The starting design is an 84-residue minibinder that lays a face of its β-sheet against the helices of a bacterial target, a putative addiction module antidote protein.

Target sequence: MAKTYRTHEEATVEMFRKDPQLAADYLNSVLEDGDETDLMLALRTLSKAFGGVQEVARQADVNAHTLYRTLSEKGNPELKTLSAILKAMGMRLAIQPLSPQGQHQAHT

Starting binder sequence: SRLEKLVEKAKKEVETMGPPEELEVYGPQEKEDGEYRMVILYKGKPLFIRIFLDGSVKAIAIQANEEIKKEFEEIVKAIEKILQ

The predicted pose of the binder on its target:
């Protein structure tokens, strides 16, 4: 009956560690619906699942103070920095075509 | 706060929507910007929920099949109803 008590954050970290594809799917979902601010904040959240911003900075070979700023609301990383951050989280950028929007030509 | 009470009511409502072996609720957890976050697991698949200060809800379902998506839709509707 007594369950292991877990906060939302603890549960999220455990899920991302157990299933890296879940973490990627989460980030891609944010990219579909969010703006740059949402992306940066999502990356900050994911970093907590991978040891925190300081550990991610170490693995990405990026200055930790720079990374804190990059993952802020106003951050705008260079492509190389974003790729390094994602690699530290076990992910890489991939290009997918946009889904076709529904065809609006419903004619007789 | 009023939002906090409504969010706790939403958690309790969701917990009645399925057996605990199939439906787990984590959170709500207040974040620094005042929004609340929840994760709902149904049959091992997550629904990530954000509740904003104005009571609006954004939900992201990950890796859900058709059955699970239908359950998640009912869960989101129940939460939205409480937050009105």
């Amino acid at each position: 009956m007594a369950k292991t008590y877990r906060t939302h954050e603890e549960a999220t970290v455990e899920m991302f560690r157990k299933d890296p594809q879940l973490a990627a799917d989460y980030l891609n979902s944010v990219l579909e619906d969010g703006d740059e601010t949402d992306l940066m904040l999502a990356l900050r959240t994911l970093s907590k699942a991978f040891g925190g911003v300081q550990e991610v900075a170490r693995q990405a070979d990026v200055n930790a103070h720079t990374l804190y700023r990059t993952l802020s609301e106003k951050g705008n990383p260079e492509l190389k920095t974003l790729s390094a951050i994602l690699k530290a989280m076990g992910m890489r950028l991939a290009i997918q075509p946009l889904s076709p929007q529904g065809q609006h030509q419903a004619h007789t | 706060s009023r939002l906090e009470k409504l969010v706790e009511k939403a958690k309790k409502e969701v917990e009645t929507m399925g057996p605990p072996e199939e439906l787990e609720v984590y959170g709500p957890q207040e974040k620094e910007d005042g929004e609340y976050r929840m994760v709902i697991l149904y049959k091992g698949k997550p629904l990530f929920i954000r509740i904003f200060l104005d009571g609006s809800v954004k939900a992201i379902a990950i890796q859900a099949n058709e059955e699970i998506k239908k359950e998640f839709e009912e869960i989101v509707k129940a939460i939205e109803k409480i937050l009105q």

At the centre, binder Phe48 rests against target Thr12, Met15, Phe16 and Tyr26, while binder Val39, Leu41 and Pro46 cover target His8, Met15 and Leu22. Around them, binder Tyr26, Gln29 and Gln63 make hydrogen bonds to the target. All structures and binding changes here are computed, not measured. Each trial makes substitutions in the baseline, the best binder so far.

What does Glu35→Asn/Phe48→Trp do to the starting design?

It is predicted to bind far better, and both substitutions are kept. On strand 4, Trp48 retains the phenylalanine's contacts, reaches target Leu22 and hydrogen-bonds to target Thr12. Binder Lys58 also gains a salt bridge with target Asp33. Binder position 35 has no steady contact before or after, so the larger ring with its NH donor is the likelier cause.

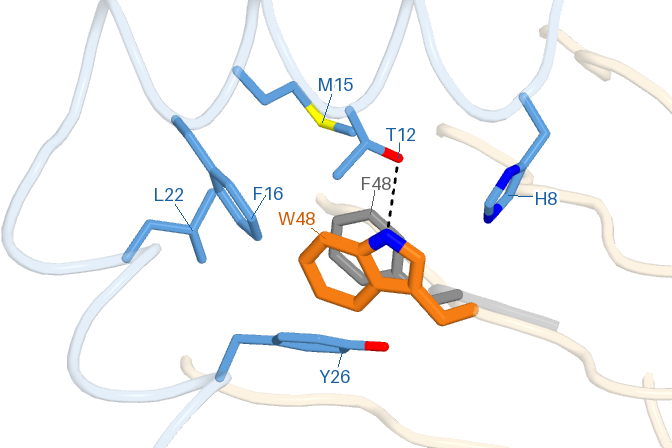
Phe48→Trp near target Thr12, Met15, Phe16, Leu22 and Tyr26, with the old side chain gray, the new one orange and target residues blue. These views use one predicted model apiece and draw its polar contacts as dashes; the description keeps to bonds found in a majority of the models.

How does Lys31→Gly/Asp33→Thr/Gln63→His fare?

Predicted binding is far worse, and the variant cannot be placed reliably on the target. In the baseline, the binder's loop residue Gln63 touches target Leu22 and hydrogen-bonds to target Asp25. Histidine may miss that bond, and glycine may loosen strand 2, outweighing any relief from removing a negative charge near target Glu73.

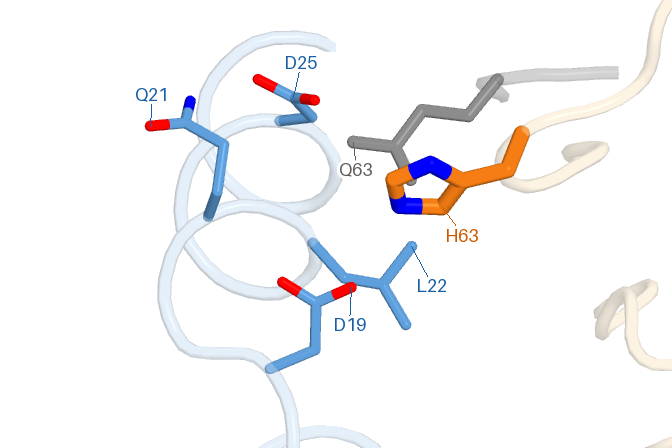
Gln63→His laid onto the baseline pose, beside target Leu22 and Asp25.

What follows from Tyr26→Ser/Val39→Tyr/Trp48→Val?

This variant is expected to bind far worse, with no trustworthy arrangement of the complex. Binder Tyr26 had covered target Arg6 and Ala11, and Trp48 the central hydrophobic patch. Shrinking both probably gives up much buried surface, while tyrosine may crowd the spot where binder Val39 met target His8 and Met15.

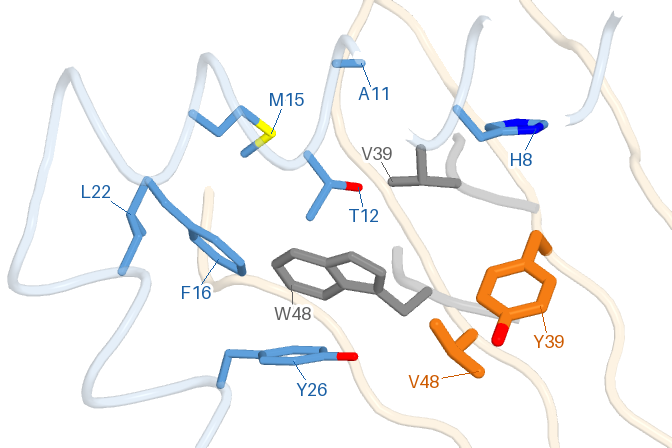
Trp48→Val and Val39→Tyr with target His8, Thr12, Met15 and Phe16.

How does Lys31→Met/Arg50→Lys/Phe52→Arg compare with the baseline?

It is predicted to bind better and becomes the baseline. On strand 2, Met31 settles against target Leu41, which the lysine only grazed, a sensible pairing of nonpolar side chains. Binder Lys50 keeps the arginine's salt bridges to target Asp35 and Asp38, and binder Gln29 gains a hydrogen bond to target His8. The new Arg52 makes no steady contact, though its charge may suit this acidic region.

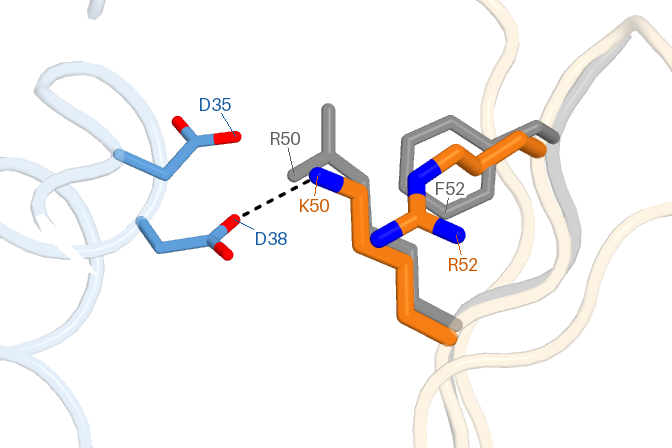
Arg50→Lys and Phe52→Arg with target Asp35 and Asp38.

What happens with Gln29→Pro/Leu41→Phe/Lys50→Arg?

The model has it binding far worse, in a shifted pose. Proline, a poor fit for most strands, loses Gln29's hydrogen bonds to target His8 and the Glu9 backbone. Binder Arg50 pairs with target Asp38 but not Asp35, and binder Met31 leaves target Leu41. The new Phe41 reaches target Ala11 as well as Met15, evidently without making up the difference.

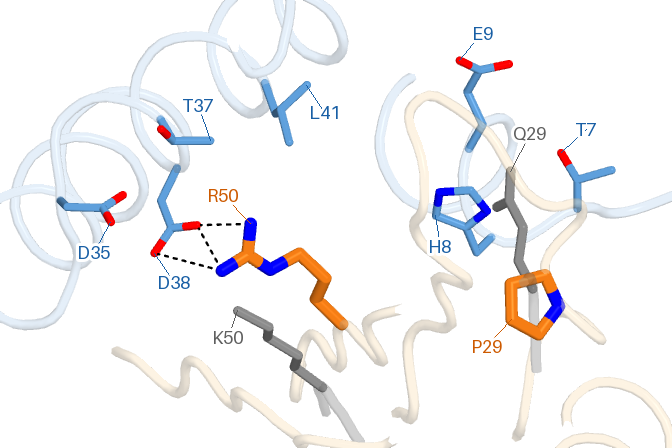
Lys50→Arg and Gln29→Pro with target His8, Glu9, Asp35 and Asp38.

Where does Tyr26→Gly/Asp33→Glu/Lys50→Thr leave the design?

It is predicted to bind far worse. Glycine removes the strand 1 ring that lay on target Ala11, and the short, neutral Thr50 loses the salt bridges to target Asp35 and Asp38. New contacts do form, including binder Glu33 with target Glu73 and Lys74, and salt bridges from binder Glu24 to target Arg6 and binder Arg52 to target Asp35. They appear to be worth less than those given up.

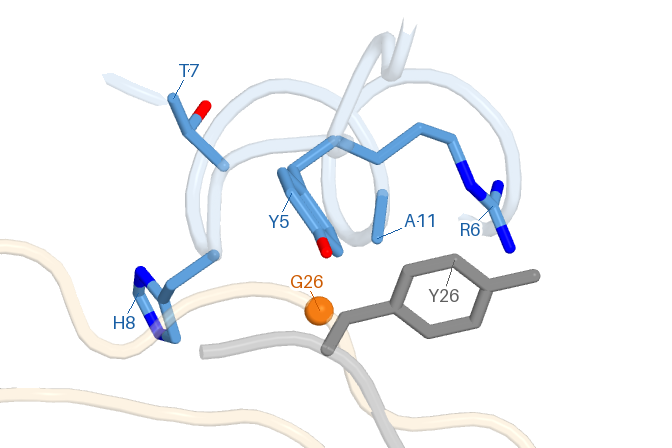
Tyr26→Gly with target Arg6, Thr7, His8 and Ala11.

What is the effect of Gln29→Leu/Arg37→Ile?

Computed binding is far worse, and the binder's placement becomes uncertain. In the baseline, Gln29 hydrogen-bonds to target His8 and the Glu9 backbone, while Arg37, on strand 3, lies along target His8 and Leu41 and pairs with target Asp38. Hydrocarbon side chains cannot supply those polar bonds, which may explain the loss.

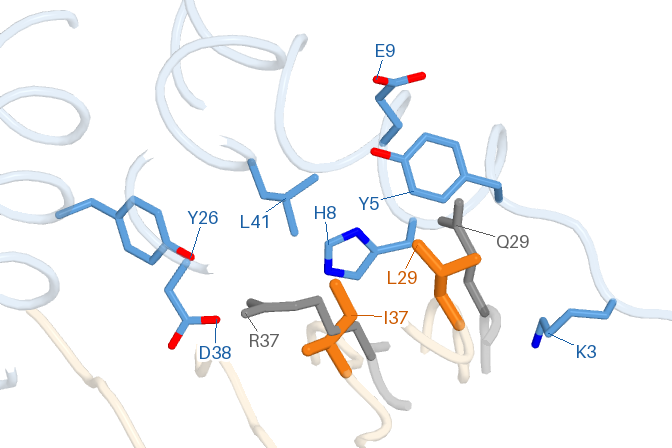
Arg37→Ile and Gln29→Leu with target His8, Glu9, Asp38 and Leu41.

How does the design respond to Arg37→Phe/Trp48→Phe?

It is expected to bind worse. Binder Phe37 still covers target His8 and Leu41 but cannot form the salt bridge to target Asp38. Binder Phe48 keeps most of the central patch, losing target Leu22 and the hydrogen bond to target Thr12. This fits a preference for tryptophan, though either substitution could contribute.

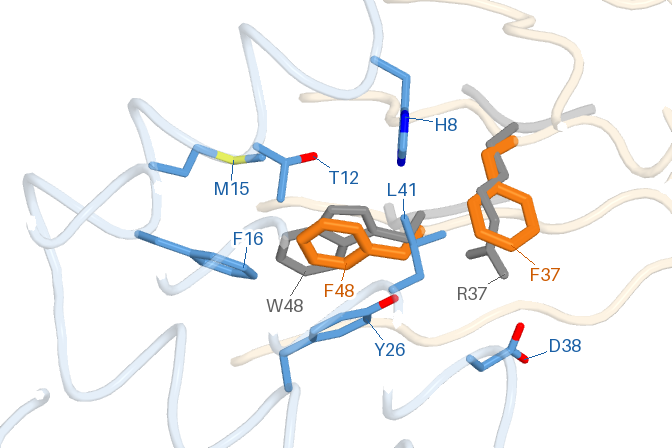
Trp48→Phe and Arg37→Phe with target His8, Thr12, Met15, Asp38 and Leu41.

What comes of Asp33→Ser/Trp48→Arg?

The prediction is far worse binding. Arg48 leaves target Thr12, Met15, Phe16 and Leu22 and forms salt bridges with target Asp33 and Asp38. The pose shifts, parting binder Val39 from target Met15 and binder Met31 from target Leu41. Charge pairs seem a poor exchange for covering the hydrophobic centre.

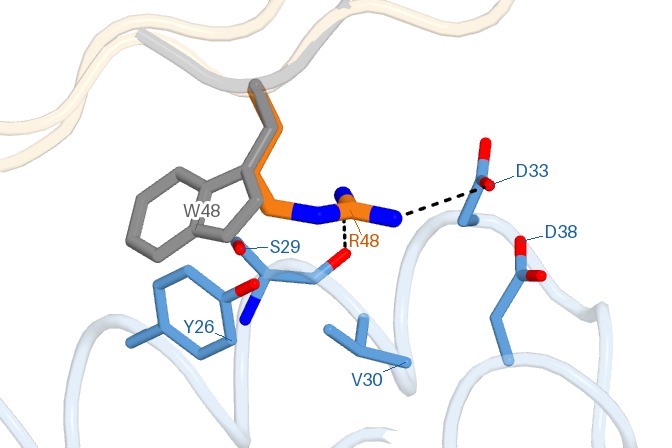
Trp48→Arg, with the old binder laid onto the new pose, near target Tyr26, Ser29, Asp33 and Asp38.

How does a trial of Arg37→Met/Met38→His/Lys50→Arg turn out?

The variant is modelled as binding worse. Met37 stays against target His8 but loses target Leu41 and the salt bridge to target Asp38, and Arg50 again fails to pair with target Asp35. Binder position 38 only brushes target His8 either way. A looser hold on the acidic patch is a plausible cause, despite a new salt bridge from binder Glu32 to target Arg44.

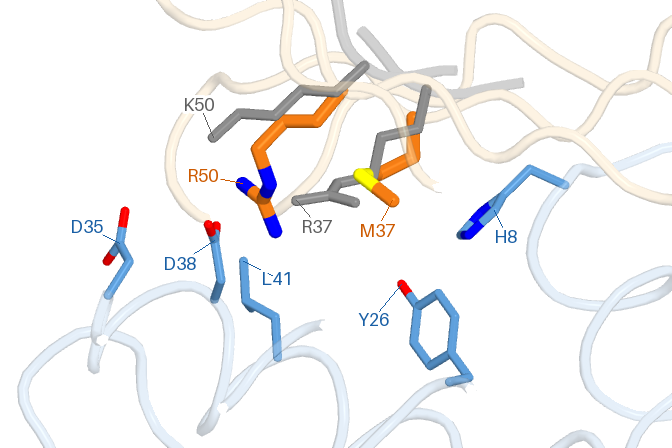
Arg37→Met and Lys50→Arg with target His8, Asp35, Asp38 and Leu41.

What does Ala59→Ser/Ile62→Pro/Asn65→Asp do?

It is predicted to bind better, and all three substitutions enter the baseline. The contacts do not readily explain this. Binder positions 59 and 65 have no steady target contact, and Pro62 keeps target Asp25 while losing target Leu22 and Tyr26. Binder Ile60 and Gln63 now touch target Ser29 and Leu22 respectively, but they also did so with Arg37→Phe/Trp48→Phe. Proline may help by stiffening its loop.

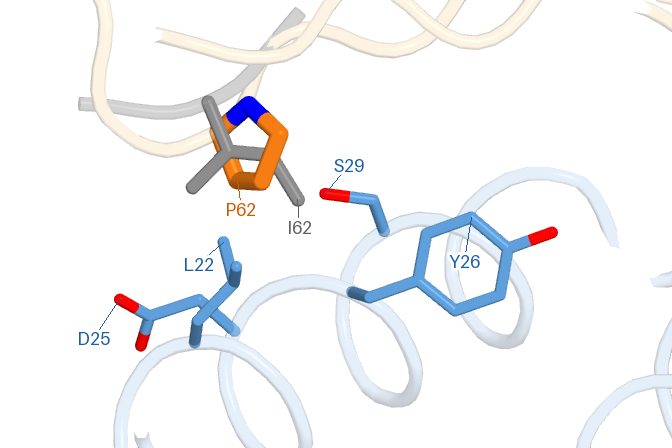
Ile62→Pro with target Leu22, Asp25, Tyr26 and Ser29.

What is the outcome of Met38→Ser/Val39→Gln?

This strand 3 pair is expected to bind far worse. Binder position 38 remains marginal, but Gln39 abandons the valine's contacts with target His8 and Met15 for target Ala11. Binder Trp48 also loses target Met15, and binder Gln29 a hydrogen bond to target His8. A compact nonpolar residue at 39 probably helps its neighbours seat properly.

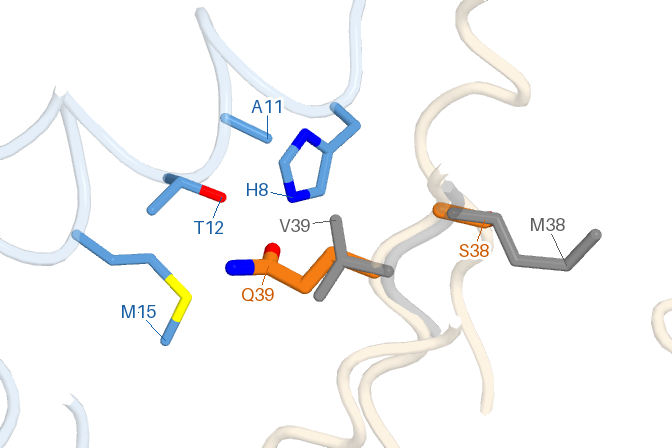
Val39→Gln and Met38→Ser with target His8, Ala11, Thr12 and Met15.

How does Tyr26→Glu/Asp33→Leu compare?

Modelled binding is far worse, and no dependable pose emerges. Glutamate might in principle pair with target Arg6, but it lacks the broad ring that binder Tyr26 laid over target Arg6 and Ala11. Leucine removes a like charge near target Glu73, yet may unsettle the binder's loop. Either could be responsible.

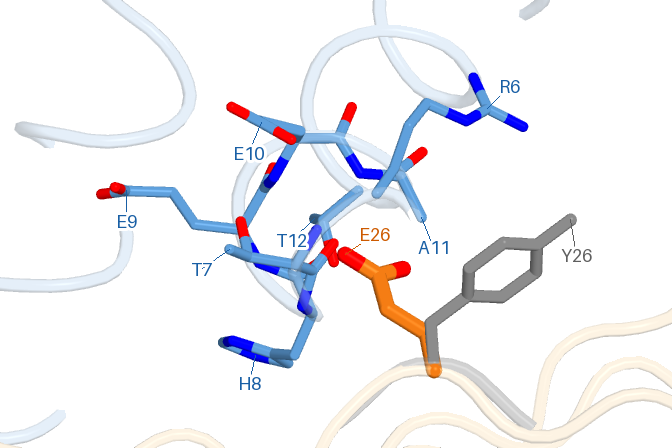
Tyr26→Glu laid onto the baseline pose, near target Arg6, Glu10 and Ala11.

What results from Trp48→Leu/Gln63→Gly?

The design is predicted to bind far worse. Of the tryptophan's partners, Leu48 retains only target Tyr26, and binder Val39 slips off target Met15. Gly63 gives up both target Leu22 and the hydrogen bond to target Asp25. Hydrophobicity without a broad ring seems insufficient at 48, although the loop substitution may share the blame.

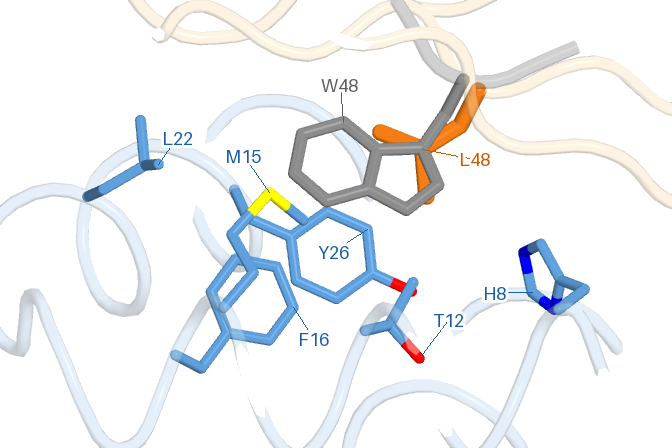
Trp48→Leu with target Thr12, Met15, Phe16, Leu22 and Tyr26.

How does Arg37→Tyr/Gln63→Arg fare?

Predicted binding is about the same, so the baseline stays. Tyr37 preserves contact with target His8 and Leu41 without the salt bridge to target Asp38. Arg63 stays against target Leu22 and forms salt bridges with target Asp19 and Asp25. A loss and a gain may cancel, or both may be small; either way, arginine at 37 is not indispensable.

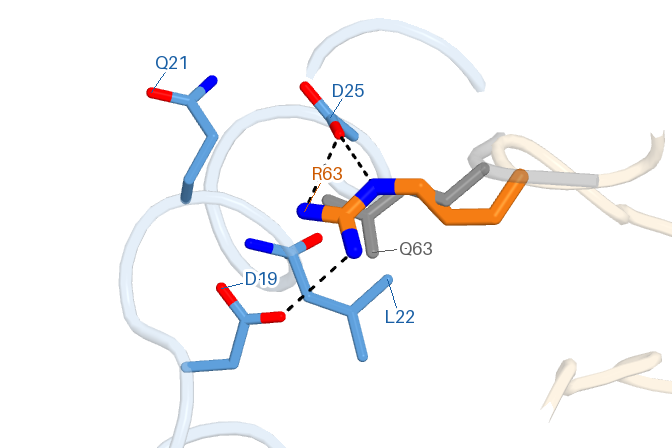
Gln63→Arg with target Asp19, Leu22 and Asp25.

What happens with Gln29→Glu/Leu41→Glu/Gln63→Lys?

It is expected to bind about as well as the baseline and is not carried forward. Glu29 still hydrogen-bonds to target His8, Glu41 still touches target Met15, presumably through its methylene groups, and Lys63 lies on target Leu22 while forming a salt bridge with target Asp25. Each replacement seems to do much of its predecessor's job.

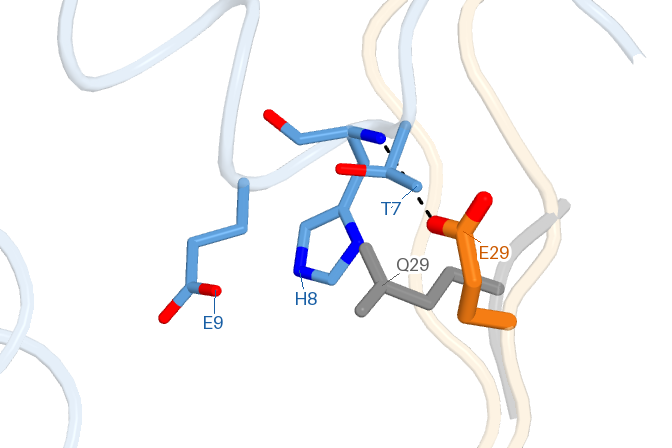
Gln29→Glu with target Thr7, His8 and Glu9.

Where does Gln29→Pro/Trp48→Ala/Gln63→Gly lead?

It leads to far worse predicted binding. Pro29 and Gly63 lose the hydrogen bonds to target His8, Glu9 and Asp25, while Ala48 scarcely reaches target Tyr26 and leaves the rest of the central patch. Binder Met31 and Val39 also lose target Leu41 and Met15 respectively. With centre and rim stripped together, no single substitution can be blamed.

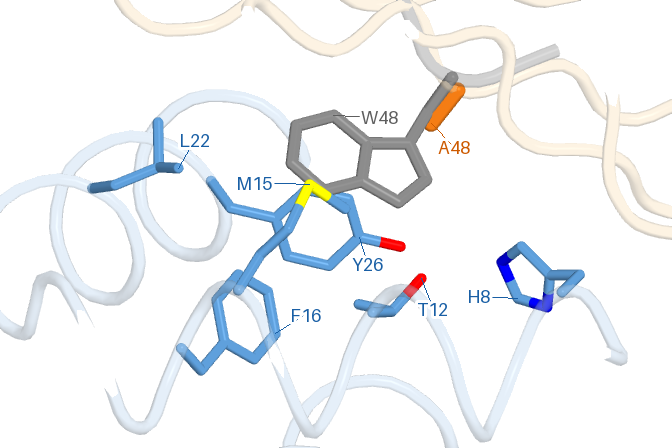
Trp48→Ala with target Thr12, Met15, Phe16, Leu22 and Tyr26.

What is the effect of Asp33→Val/Pro46→Ile/Pro62→Asn?

The variant is predicted to bind far worse, and its position on the target is unresolved. In the baseline, Pro46 on strand 4 nestles against target Met15 and Leu22, and Pro62 against target Asp25. Replacing both prolines may cost fit and rigidity, though the valine could also matter.

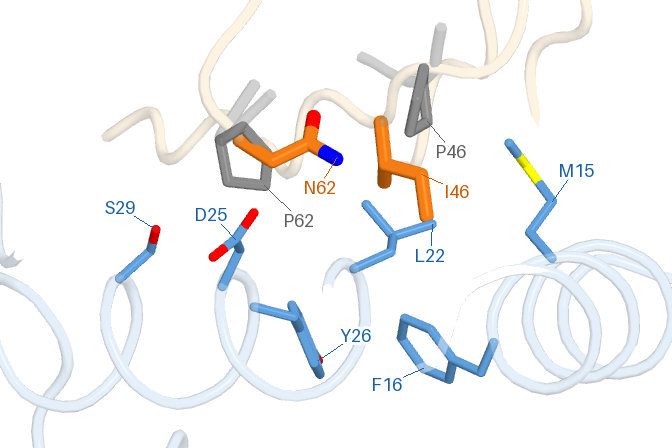
Pro62→Asn and Pro46→Ile with target Met15, Leu22 and Asp25.

The best design overall carries Lys31→Met/Glu35→Asn/Phe48→Trp/Arg50→Lys/Phe52→Arg/Ala59→Ser/Ile62→Pro/Asn65→Asp. It is predicted to bind far better than the start, with a confidently modelled interface.

Final binder sequence: SRLEKLVEKAKKEVETMGPPEELEVYGPQEMEDGNYRMVILYKGKPLWIKIRLDGSVKSIAPQADEEIKKEFEEIVKAIEKILQ

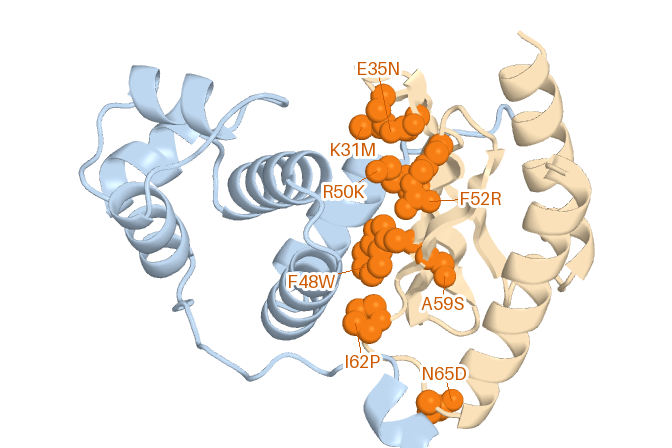
The whole final complex, with the target pale blue, the binder pale orange and side chains that differ from the start as orange spheres.

Because substitutions always came in groups, preferences at single positions are inferences. Above all, the predictions favor tryptophan at binder position 48, spanning target Met15, Phe16, Leu22 and Tyr26 and hydrogen-bonding to target Thr12. Around it they favor compact nonpolar residues, Val39 and Pro46, with a tyrosine ring at binder 26 over target Arg6 and Ala11, methionine at binder 31 against target Leu41, and proline in the loop at binder 62.

At the rim, they favor glutamine or glutamate at binder 29 to hydrogen-bond with target His8, and a long polar or basic side chain at binder 63 for target Asp25. The target's acidic Asp33, Asp35 and Asp38 are met by binder Lys50, Lys58 and Arg37, although tyrosine at 37 is tolerated alongside Arg63. The predictions argue against small or charged residues at binder 48, larger ones at 39, proline at 29, glycine at 63 and loss of the ring at 26. Nor do they give reason to replace binder Asp33 merely because it sits near a like charge, or to trade coverage of the hydrophobic centre for extra salt bridges.